# A nanobody against a bacterial CGGC domain protein

The starting design was a 126-residue nanobody that sat against its target, a bacterial CGGC domain-containing protein, through CDR2 and CDR3. All structures and binding effects here are computed predictions and may be mistaken.

Target sequence: MVKVGIIRCQQTEDTCPGTSCFVARDHGAAHFQPLGETSVVGFVSCGGCSGRRAVQRAQLLARKGAEVIMLSTCMVRGSYGGTMTCPYIGPMREAIERVTGLPIVNGTH

Starting nanobody: EVQLLESGGGLVQAGDSLRLSCAASGRTSSIKLMGWFRQAPGKEREFVAAIYRRLPTRYYADSVKGRFTISRDNAKNTVYLQMNSLKPEDTAIYYCAASLSLNIFRLKNPLLVNYWGQGTQVTVSS

The predicted pose of the binder on its target:
């Protein structure tokens, strides 16, 4: 069973509570499929733009037993209605990998 | 246990290409990461490249980015290292490495590697 930490975009909290992430997890679908059985250790927002807090939160997820960090589809692809992708996702992903050593999965659903 | 067998080493000239293979056998279902190290004479064993078994992510040492490509064939439990534009400083014994962890630090740190191959010599003459 792979332990997963999920980071979602803070900017979309008013319009997206993360439902599609949990639906995908419950069905083992989309980006969850190659992981097999999963257990979600935590589901947190990035904590704000620039991504500094997201790196700290990824470290916390790793300390709580996460073996994989998943970035929500809303963060990677944008929210519904065509809002833009997170402009900090590249540096954020790189910093999370550098400090945790954990693989990043780019999307959830 | 897991056994790793490298092949494909040899003597080539600068600018040439080589392709290394590492076949895993035994209890391979527990392997999460596979990769390559190299050790030049008088130097410490250094990380070259790594790939996850079930995820697309790949890692490369800065010294080989753009020239080396790691790939896999999971049906054969094999990883490959395509080495292009070889230089004399690429001369080394190349070791296959495997980790039972998803954490790349458990592969990049040679003291934490779970399984090693016996190595294959690559010699690049000028």
């Amino acid at each position: 069973m792979v332990k997963v930490g999920i980071i979602r975009c803070q900017q979309t909290e008013d319009t997206c509570p993360g439902t599609s992430c949990f639906v995908a997890r419950d069905h083992g679908a989309a980006h969850f499929q190659p992981l097999g059985e999963t257990s979600v250790v935590g589901f947190v927002s990035c904590g704000g733009c620039s991504g500094r807090r997201a790196v700290q939160r990824a470290q916390l997820l790793a300390r709580k037993g996460a073996e994989v960090i998943m970035l929500s589809t809303c963060m990677v692809r944008g929210s519904y209605g065509g809002t833009m992708t997170c402009p900090y996702i590249g540096p954020m992903r790189e910093a999370i990998e550098r400090v945790t050593g954990l693989p990043i999965v780019n999307g959830t659903h | 246990e897991v056994q790793l067998l490298e092949s494909g080493g040899g003597l080539v000239q600068a600018g040439d290409s080589l392709r290394l293979s590492c076949a895993a056998s035994g209890r391979t279902s527990s392997i999460k990461l596979m990769g390559w190290f190299r050790q030049a004479p008088g130097k410490e064993r250094e990380f070259v490249a790594a790939i996850y078994r079930r995820l697309p992510t790949r890692y490369y040492a800065d010294s080989v980015k753009g020239r080396f490509t790691i790939s896999r064939d999971n049906a054969k439990n094999t990883v490959y290292l395509q080495m292009n534009s070889l230089k004399p400083e690429d001369t080394a014994i190349y070791y296959c490495a495997a980790s039972l962890s998803l954490n790349i630090f458990r592969l990049k740190n040679p003291l934490l590697v779970n399984y090693w191959g016996q190595g294959t010599q690559v010699t690049v003459s000028s």

Residues are numbered sequentially along each chain, without an antibody numbering scheme.

In CDR2, the nanobody's Tyr52 and Leu55 rested on target Pro103, and Arg54 hydrogen-bonded to the backbone of target Pro34. In CDR3, Leu102 lay against target Glu67 and Pro103, while Asn103, Ile104 and Phe105 followed the target from Val99 to Leu102, where a helix gives way to a loop. Each new design was made from the best one so far, the working design, and compared with it.

## The side chains around target Pro103

The first design combined Leu102Gln and Ile104Ser. The nanobody's Leu102 had touched target Glu67 and Pro103, and Ile104 had lain against target Gly101, sharing a backbone-to-backbone hydrogen bond with it. The prediction flagged a large loss of affinity, and no reliable placement on the target emerged. Making both side chains polar probably removed useful nonpolar packing, though their effects cannot be separated.

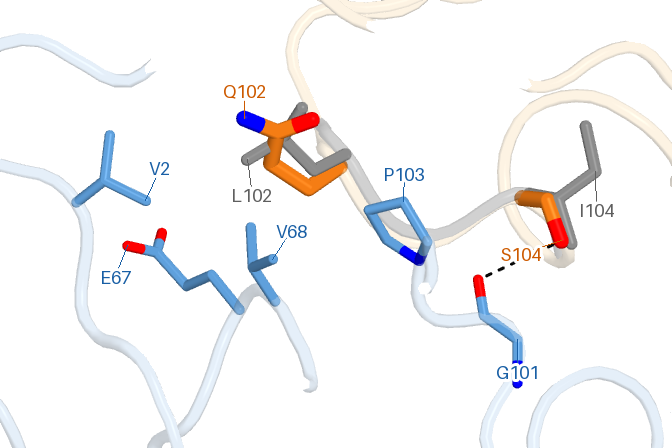
Leu102Gln and Ile104Ser near target Glu67, Gly101 and Pro103, with old side chains in gray, new ones in orange and target residues in blue. In every panel, a dashed line is a polar contact in that particular model; the text follows the consensus of the predictions, so the two can differ.

Leu55Ser changed the CDR2 leucine that rested on target Pro103. This design was predicted to bind far less strongly than the working design, and its position was uncertain. A small, polar serine is probably a poor partner for the proline's hydrocarbon ring.

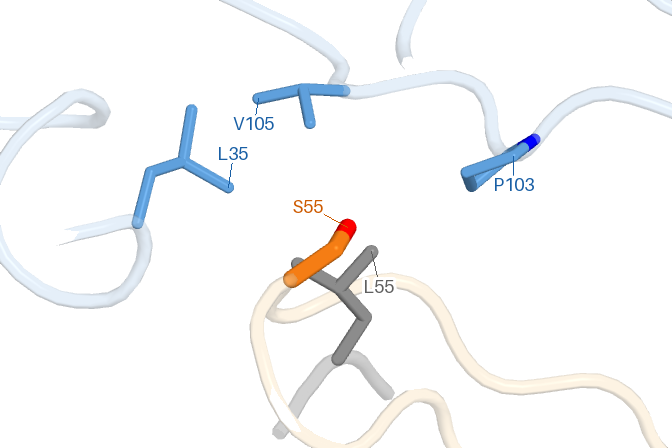
Leu55Ser with target Leu35, Pro103 and Val105.

Leu55Ala put a methyl group at the same contact with Pro103. The expected effect on affinity was strongly detrimental, again without a dependable pose. Since alanine is nonpolar, the result suggests that this position also needs some bulk.

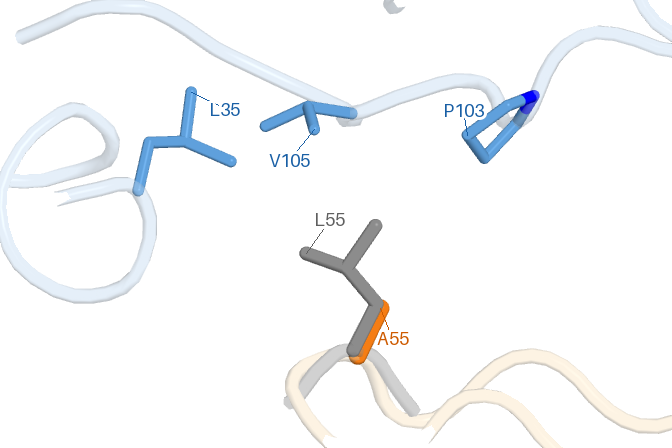
Leu55Ala laid onto the earlier design's pose, beside target Leu35, Pro103 and Val105.

Leu102Phe replaced the CDR3 leucine lying against target Glu67 and Pro103. The prediction pointed to a gain in affinity, and this became the working design. Phenylalanine kept those partners and reached target Val2 and Val68, both on strands, although the nanobody's Phe105 lost touch with target Thr100. The ring probably covered nonpolar surface that leucine had left open.

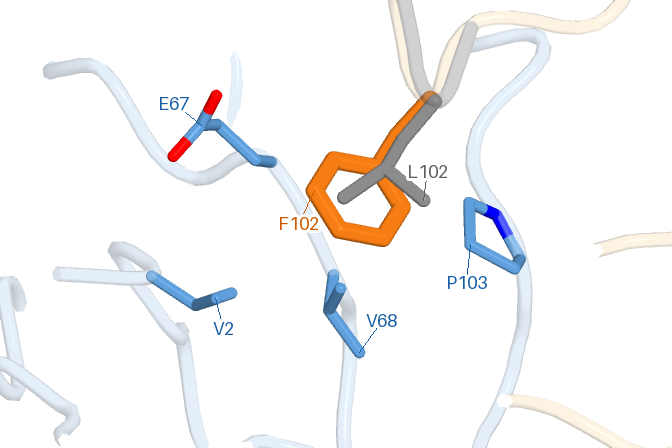
Leu102Phe with target Val2, Glu67, Val68 and Pro103.

## The rim and center of the interface

Tyr59Thr altered a CDR2 residue that had no consistent contact with the target. The design was predicted to bind about as strongly as the working design, which kept its tyrosine. Threonine made no lasting contact either, as might be expected at the rim.

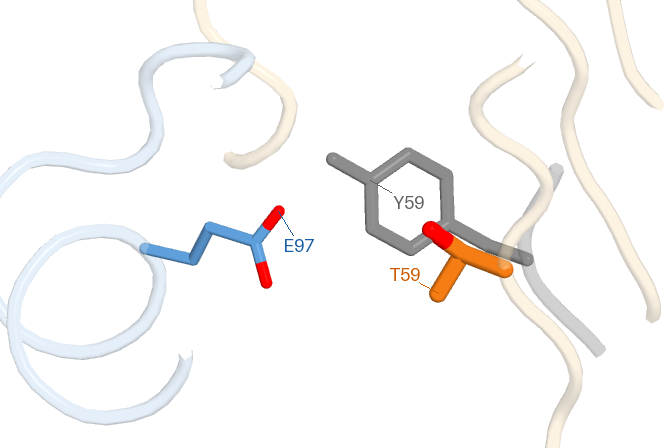
Tyr59Thr and target Glu97.

Phe102Trp enlarged the ring that touched target Val2, Glu67, Val68 and Pro103. The computed effect on affinity was beneficial, and tryptophan was carried forward. It retained those contacts and added target Leu35, while the nanobody's Leu55 picked up target Val105. The broader indole ring seems to have covered this largely hydrophobic patch more fully.

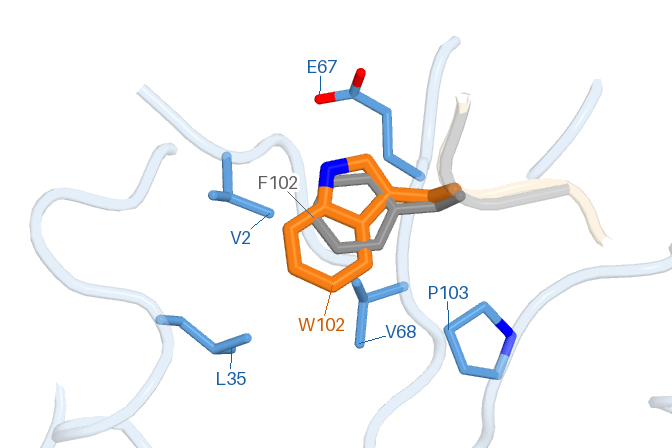
Phe102Trp with target Val2, Leu35, Glu67, Val68 and Pro103.

Tyr59Ala removed a ring that, in the new working design, just grazed target Glu97 and Pro103. Little change in affinity was predicted, and the mutation was not kept. Alanine had no regular partner, so those glancing contacts probably contributed little.

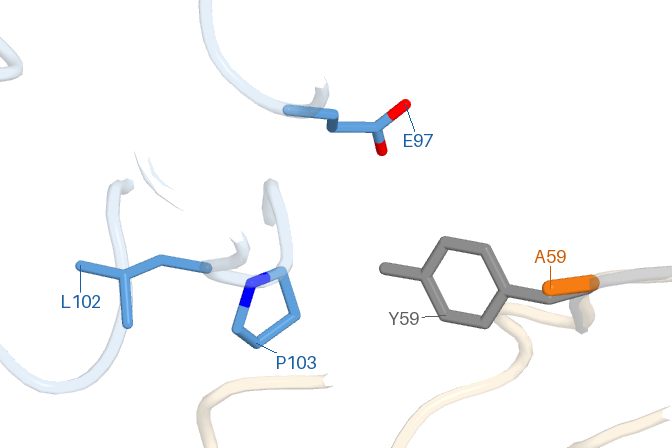
Tyr59Ala with target Glu97, Leu102 and Pro103.

Asn103Ile replaced a CDR3 asparagine that hydrogen-bonded to the backbone of target Thr100 and lay against target Gly101 and Leu102. Predicted binding was weaker than in the working design. Isoleucine touched only Gly101, and the nanobody's Trp102 slipped off target Leu35. The exposed backbone at the end of this helix probably prefers a polar partner, and isoleucine's side chain cannot form hydrogen bonds.

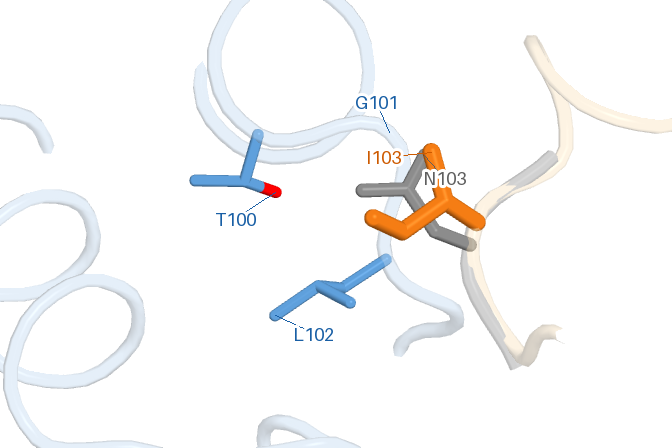
Asn103Ile with target Thr100, Gly101 and Leu102.

## CDR2 and the target's loop and helix

Leu55Phe and Phe105Tyr came together. The nanobody's Leu55 had been touching target Leu35, Pro103 and Val105, and Phe105 had been against Thr100 and Gly101. The pair was flagged for a large predicted drop in affinity.

Phe55 added target Val68, and Tyr105 lay against Arg98 and Gly101, hydrogen-bonding to the Arg98 backbone. The nanobody's Arg54 and Tyr59 gained hydrogen bonds to the target's Pro34 backbone and Glu97, respectively. However, Trp102 lost target Leu35, and Asn103 lost target Leu102. Phe55 may have crowded the patch used by Trp102, but this design alone could not assign blame.

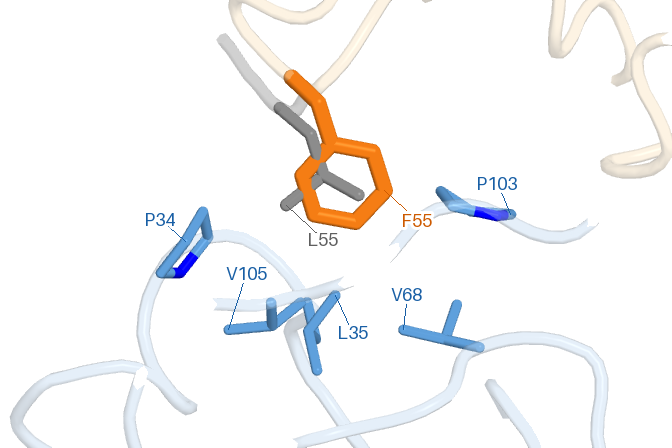
Leu55Phe with target Pro34, Leu35, Val68, Pro103 and Val105.

Tyr52Glu put a negative charge in place of the CDR2 ring resting on target Pro103. The design was expected to bind much less strongly than the working design. Glutamate only brushed the proline, and the nanobody's Arg54 lost its hydrogen bond to the backbone of target Leu35, its partner in the working design. A carboxylate is probably a poor substitute for a flat ring on this nonpolar surface.

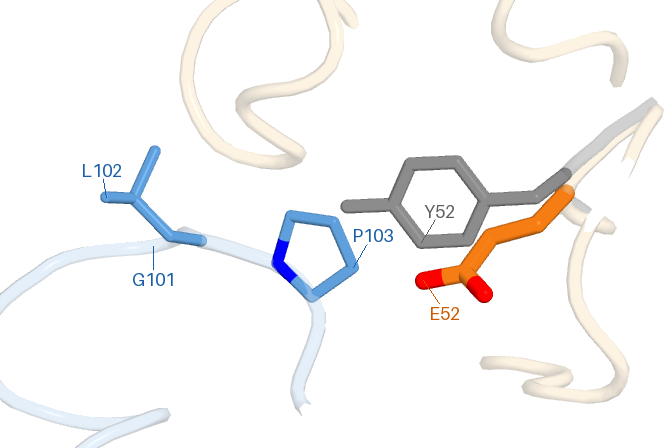
Tyr52Glu with target Gly101, Leu102 and Pro103.

Tyr59Val placed a small branched side chain where tyrosine skimmed target Glu97 and Pro103. No real effect on affinity was expected, and the working design stayed as it was. Like threonine and alanine, valine found no stable contact.

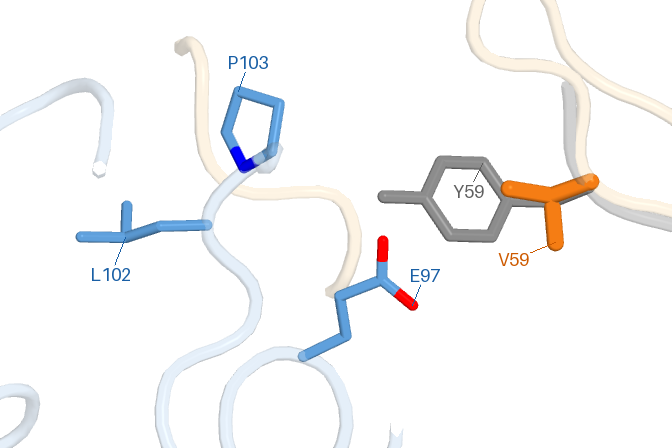
Tyr59Val with target Glu97, Leu102 and Pro103.

Leu55Val shortened the side chain touching target Leu35, Pro103 and Val105. The prediction left affinity roughly unchanged, and leucine was retained. Valine touched only Pro103, while Trp102 lost target Leu35 and Asn103 lost target Leu102. The contacts do not explain why this cost so little. Valine may have just enough bulk to cover the proline, although serine and alanine were tried before Trp102 was present.

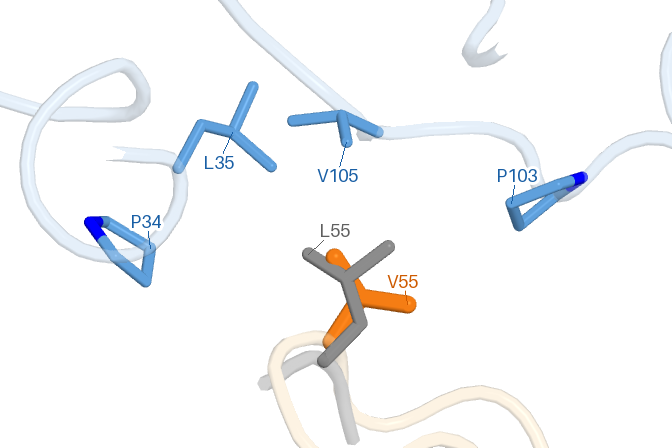
Leu55Val with target Pro34, Leu35, Pro103 and Val105.

Tyr59His was paired with Ile104Glu. The tyrosine had lightly touched target Glu97 and Pro103, and the isoleucine had made both packing contact and a backbone hydrogen bond with target Gly101. Modelled binding was far weaker than in the working design, with no trustworthy pose. Given the tolerance at position 59, a charge pressed against Gly101 is the likelier cause, but Ile104Glu was never tried alone.

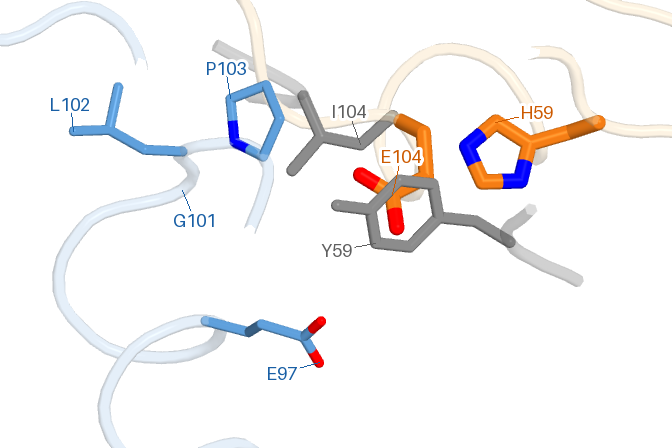
Ile104Glu and Tyr59His with target Glu97, Gly101, Leu102 and Pro103.

Tyr59Arg introduced a positive charge where tyrosine grazed target Glu97 and Pro103. The predicted effect on affinity was negligible, and the mutation was not adopted. Arginine did form a salt bridge with Glu97. Such pairs at an interface's edge often gain little, because water already solvates both charges well.

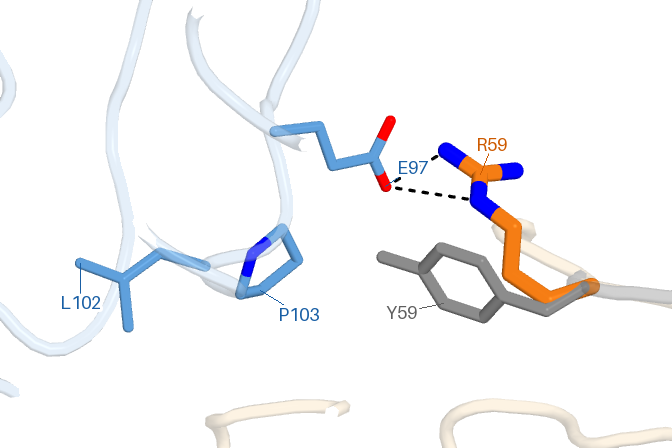
Tyr59Arg with target Glu97, Leu102 and Pro103.

Arg54Val was combined with Phe105Tyr. The nanobody's Arg54 had hydrogen-bonded to the backbone of target Leu35, and Phe105 had rested on target Thr100 and Gly101. The prediction indicated an affinity gain, and both mutations entered the working design.

Val54 only brushed target Pro34. Tyr105 again lay against Arg98 and Gly101 and hydrogen-bonded to the Arg98 backbone. That bond may have helped, as may shedding a long, flexible arginine, but neither mutation was isolated. The result also made Leu55Phe the stronger suspect in the earlier pairing with Phe105Tyr.

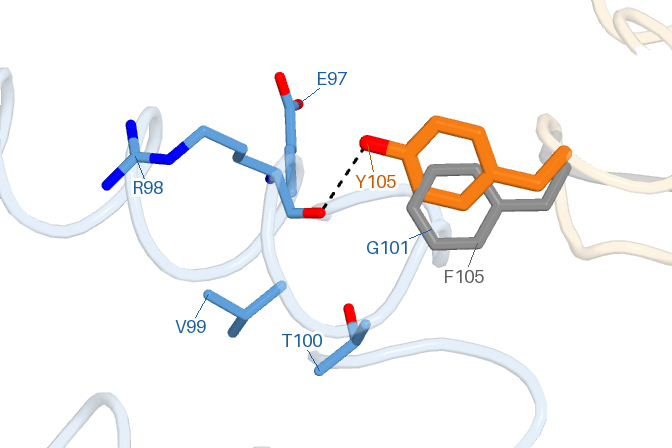
Phe105Tyr with target Glu97, Arg98, Val99, Thr100 and Gly101.

## Position 52 and target Pro103

Tyr52Arg exchanged the ring on target Pro103 for a long, positively charged side chain. The design was predicted to bind far less strongly than the working design. The nanobody shifted, leaving Arg52 only grazing target Leu35, Gly36 and Glu37. Trp102 lost its packing against target Leu35, as did Tyr105 against Arg98, suggesting that Tyr52 had helped seat the whole nanobody.

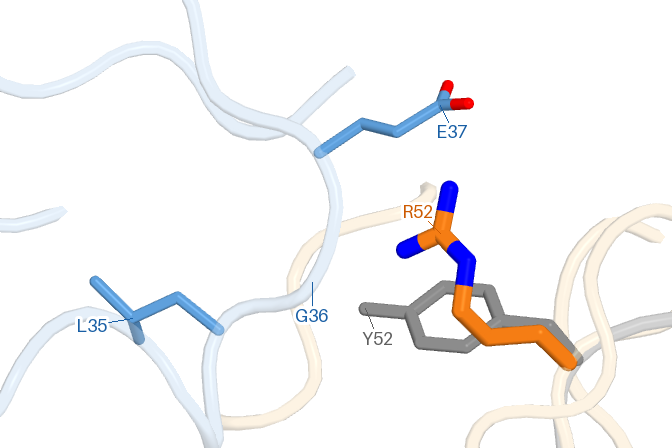
Tyr52Arg near target Leu35, Gly36 and Glu37, with the old binder laid onto the new pose.

Tyr52His offered target Pro103 a different ring in place of tyrosine's. The expected effect on affinity was detrimental. Histidine still rested on the proline, so the contacts alone do not explain the loss. Its smaller, more polar ring may cover that surface less well.

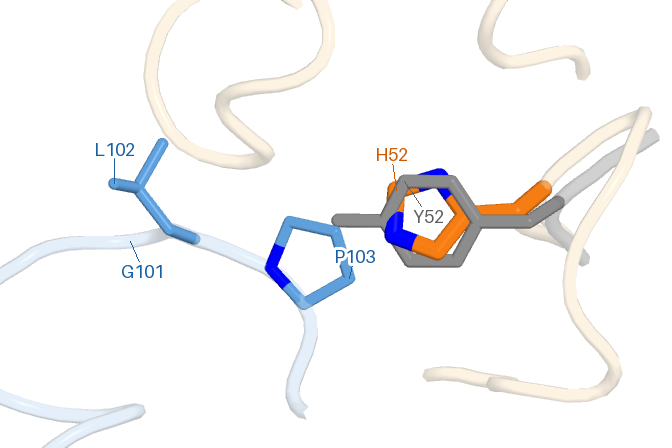
Tyr52His with target Gly101, Leu102 and Pro103.

Tyr52Leu and Tyr105Lys replaced the tyrosine on target Pro103 and the one that touched Arg98 and Gly101 and bonded to the Arg98 backbone. The pair was flagged for a predicted loss of affinity. Leu52 stayed on Pro103. Lys105 kept Gly101 and hydrogen-bonded to the backbones of Arg98 and Val99, but no longer packed against Arg98. The loss of either ring, or both, could be responsible.

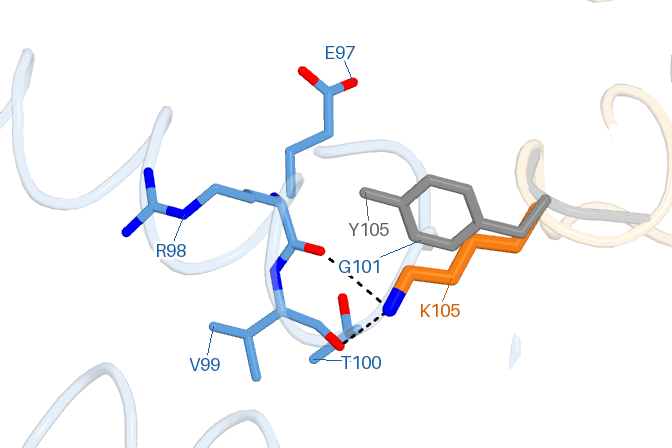
Tyr105Lys with target Glu97, Arg98, Val99, Thr100 and Gly101.

Tyr52Met set a flexible, nonpolar side chain where tyrosine met target Pro103. Predicted binding fell far below that of the working design, and no convincing pose was found. Hydrophobicity alone was apparently insufficient, which fits the tendency of proline to stack against aromatic faces.

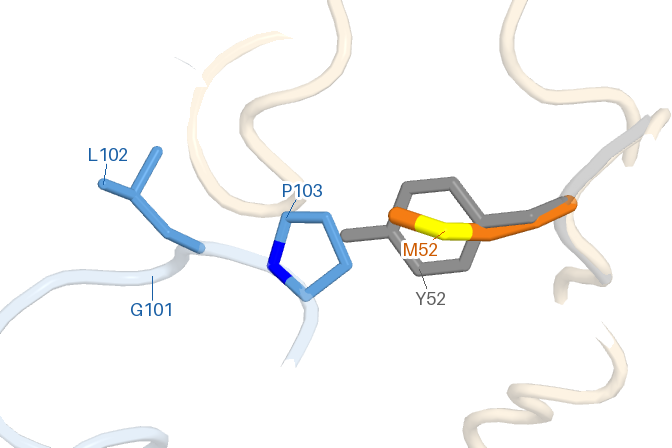
Tyr52Met with target Gly101, Leu102 and Pro103.

## What this target wants from a binder

The best design overall carried Arg54Val, Leu102Trp and Phe105Tyr. It was predicted to bind far better than the start, with a confidently modelled interface.

Final nanobody: EVQLLESGGGLVQAGDSLRLSCAASGRTSSIKLMGWFRQAPGKEREFVAAIYRVLPTRYYADSVKGRFTISRDNAKNTVYLQMNSLKPEDTAIYYCAASLSWNIYRLKNPLLVNYWGQGTQVTVSS

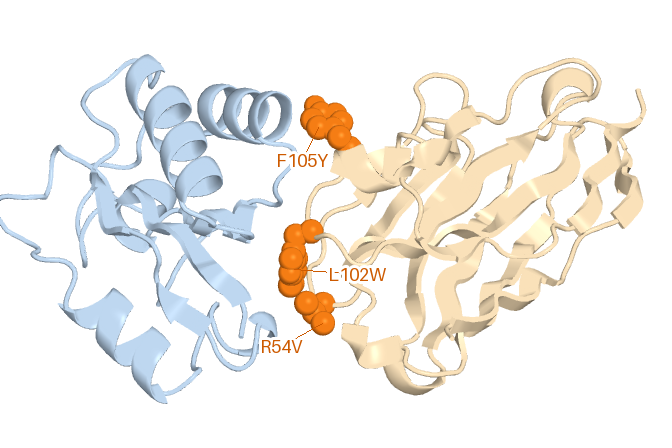
The final complex, with the target in pale blue, the nanobody in pale orange and the side chains that differ from the start as orange spheres.

The predictions favor surrounding target Pro103 with aromatic and aliphatic side chains. Nanobody position 102 did best with a large aromatic, with tryptophan also reaching target Val2, Leu35, Glu67 and Val68. Position 52 preferred tyrosine to every alternative tried, and position 55 suited a medium-sized branched residue, leucine or valine.

Along the target's helix end and loop, the predictions favor side chains that meet the backbone: Asn103 bonding to target Thr100, Ile104 lying against Gly101 and, on evidence from paired mutations, Tyr105 bonding to Arg98. Position 54 did not need its arginine once Tyr105 was present, and position 59 was indifferent even to a new salt bridge.

The predictions argue against charged or flexible side chains at 52, very small ones at 55 and giving up the hydrogen bond at 103. More tentatively, since these changes came in pairs, they also disfavor phenylalanine at 55 and polar replacements at 102 and 104.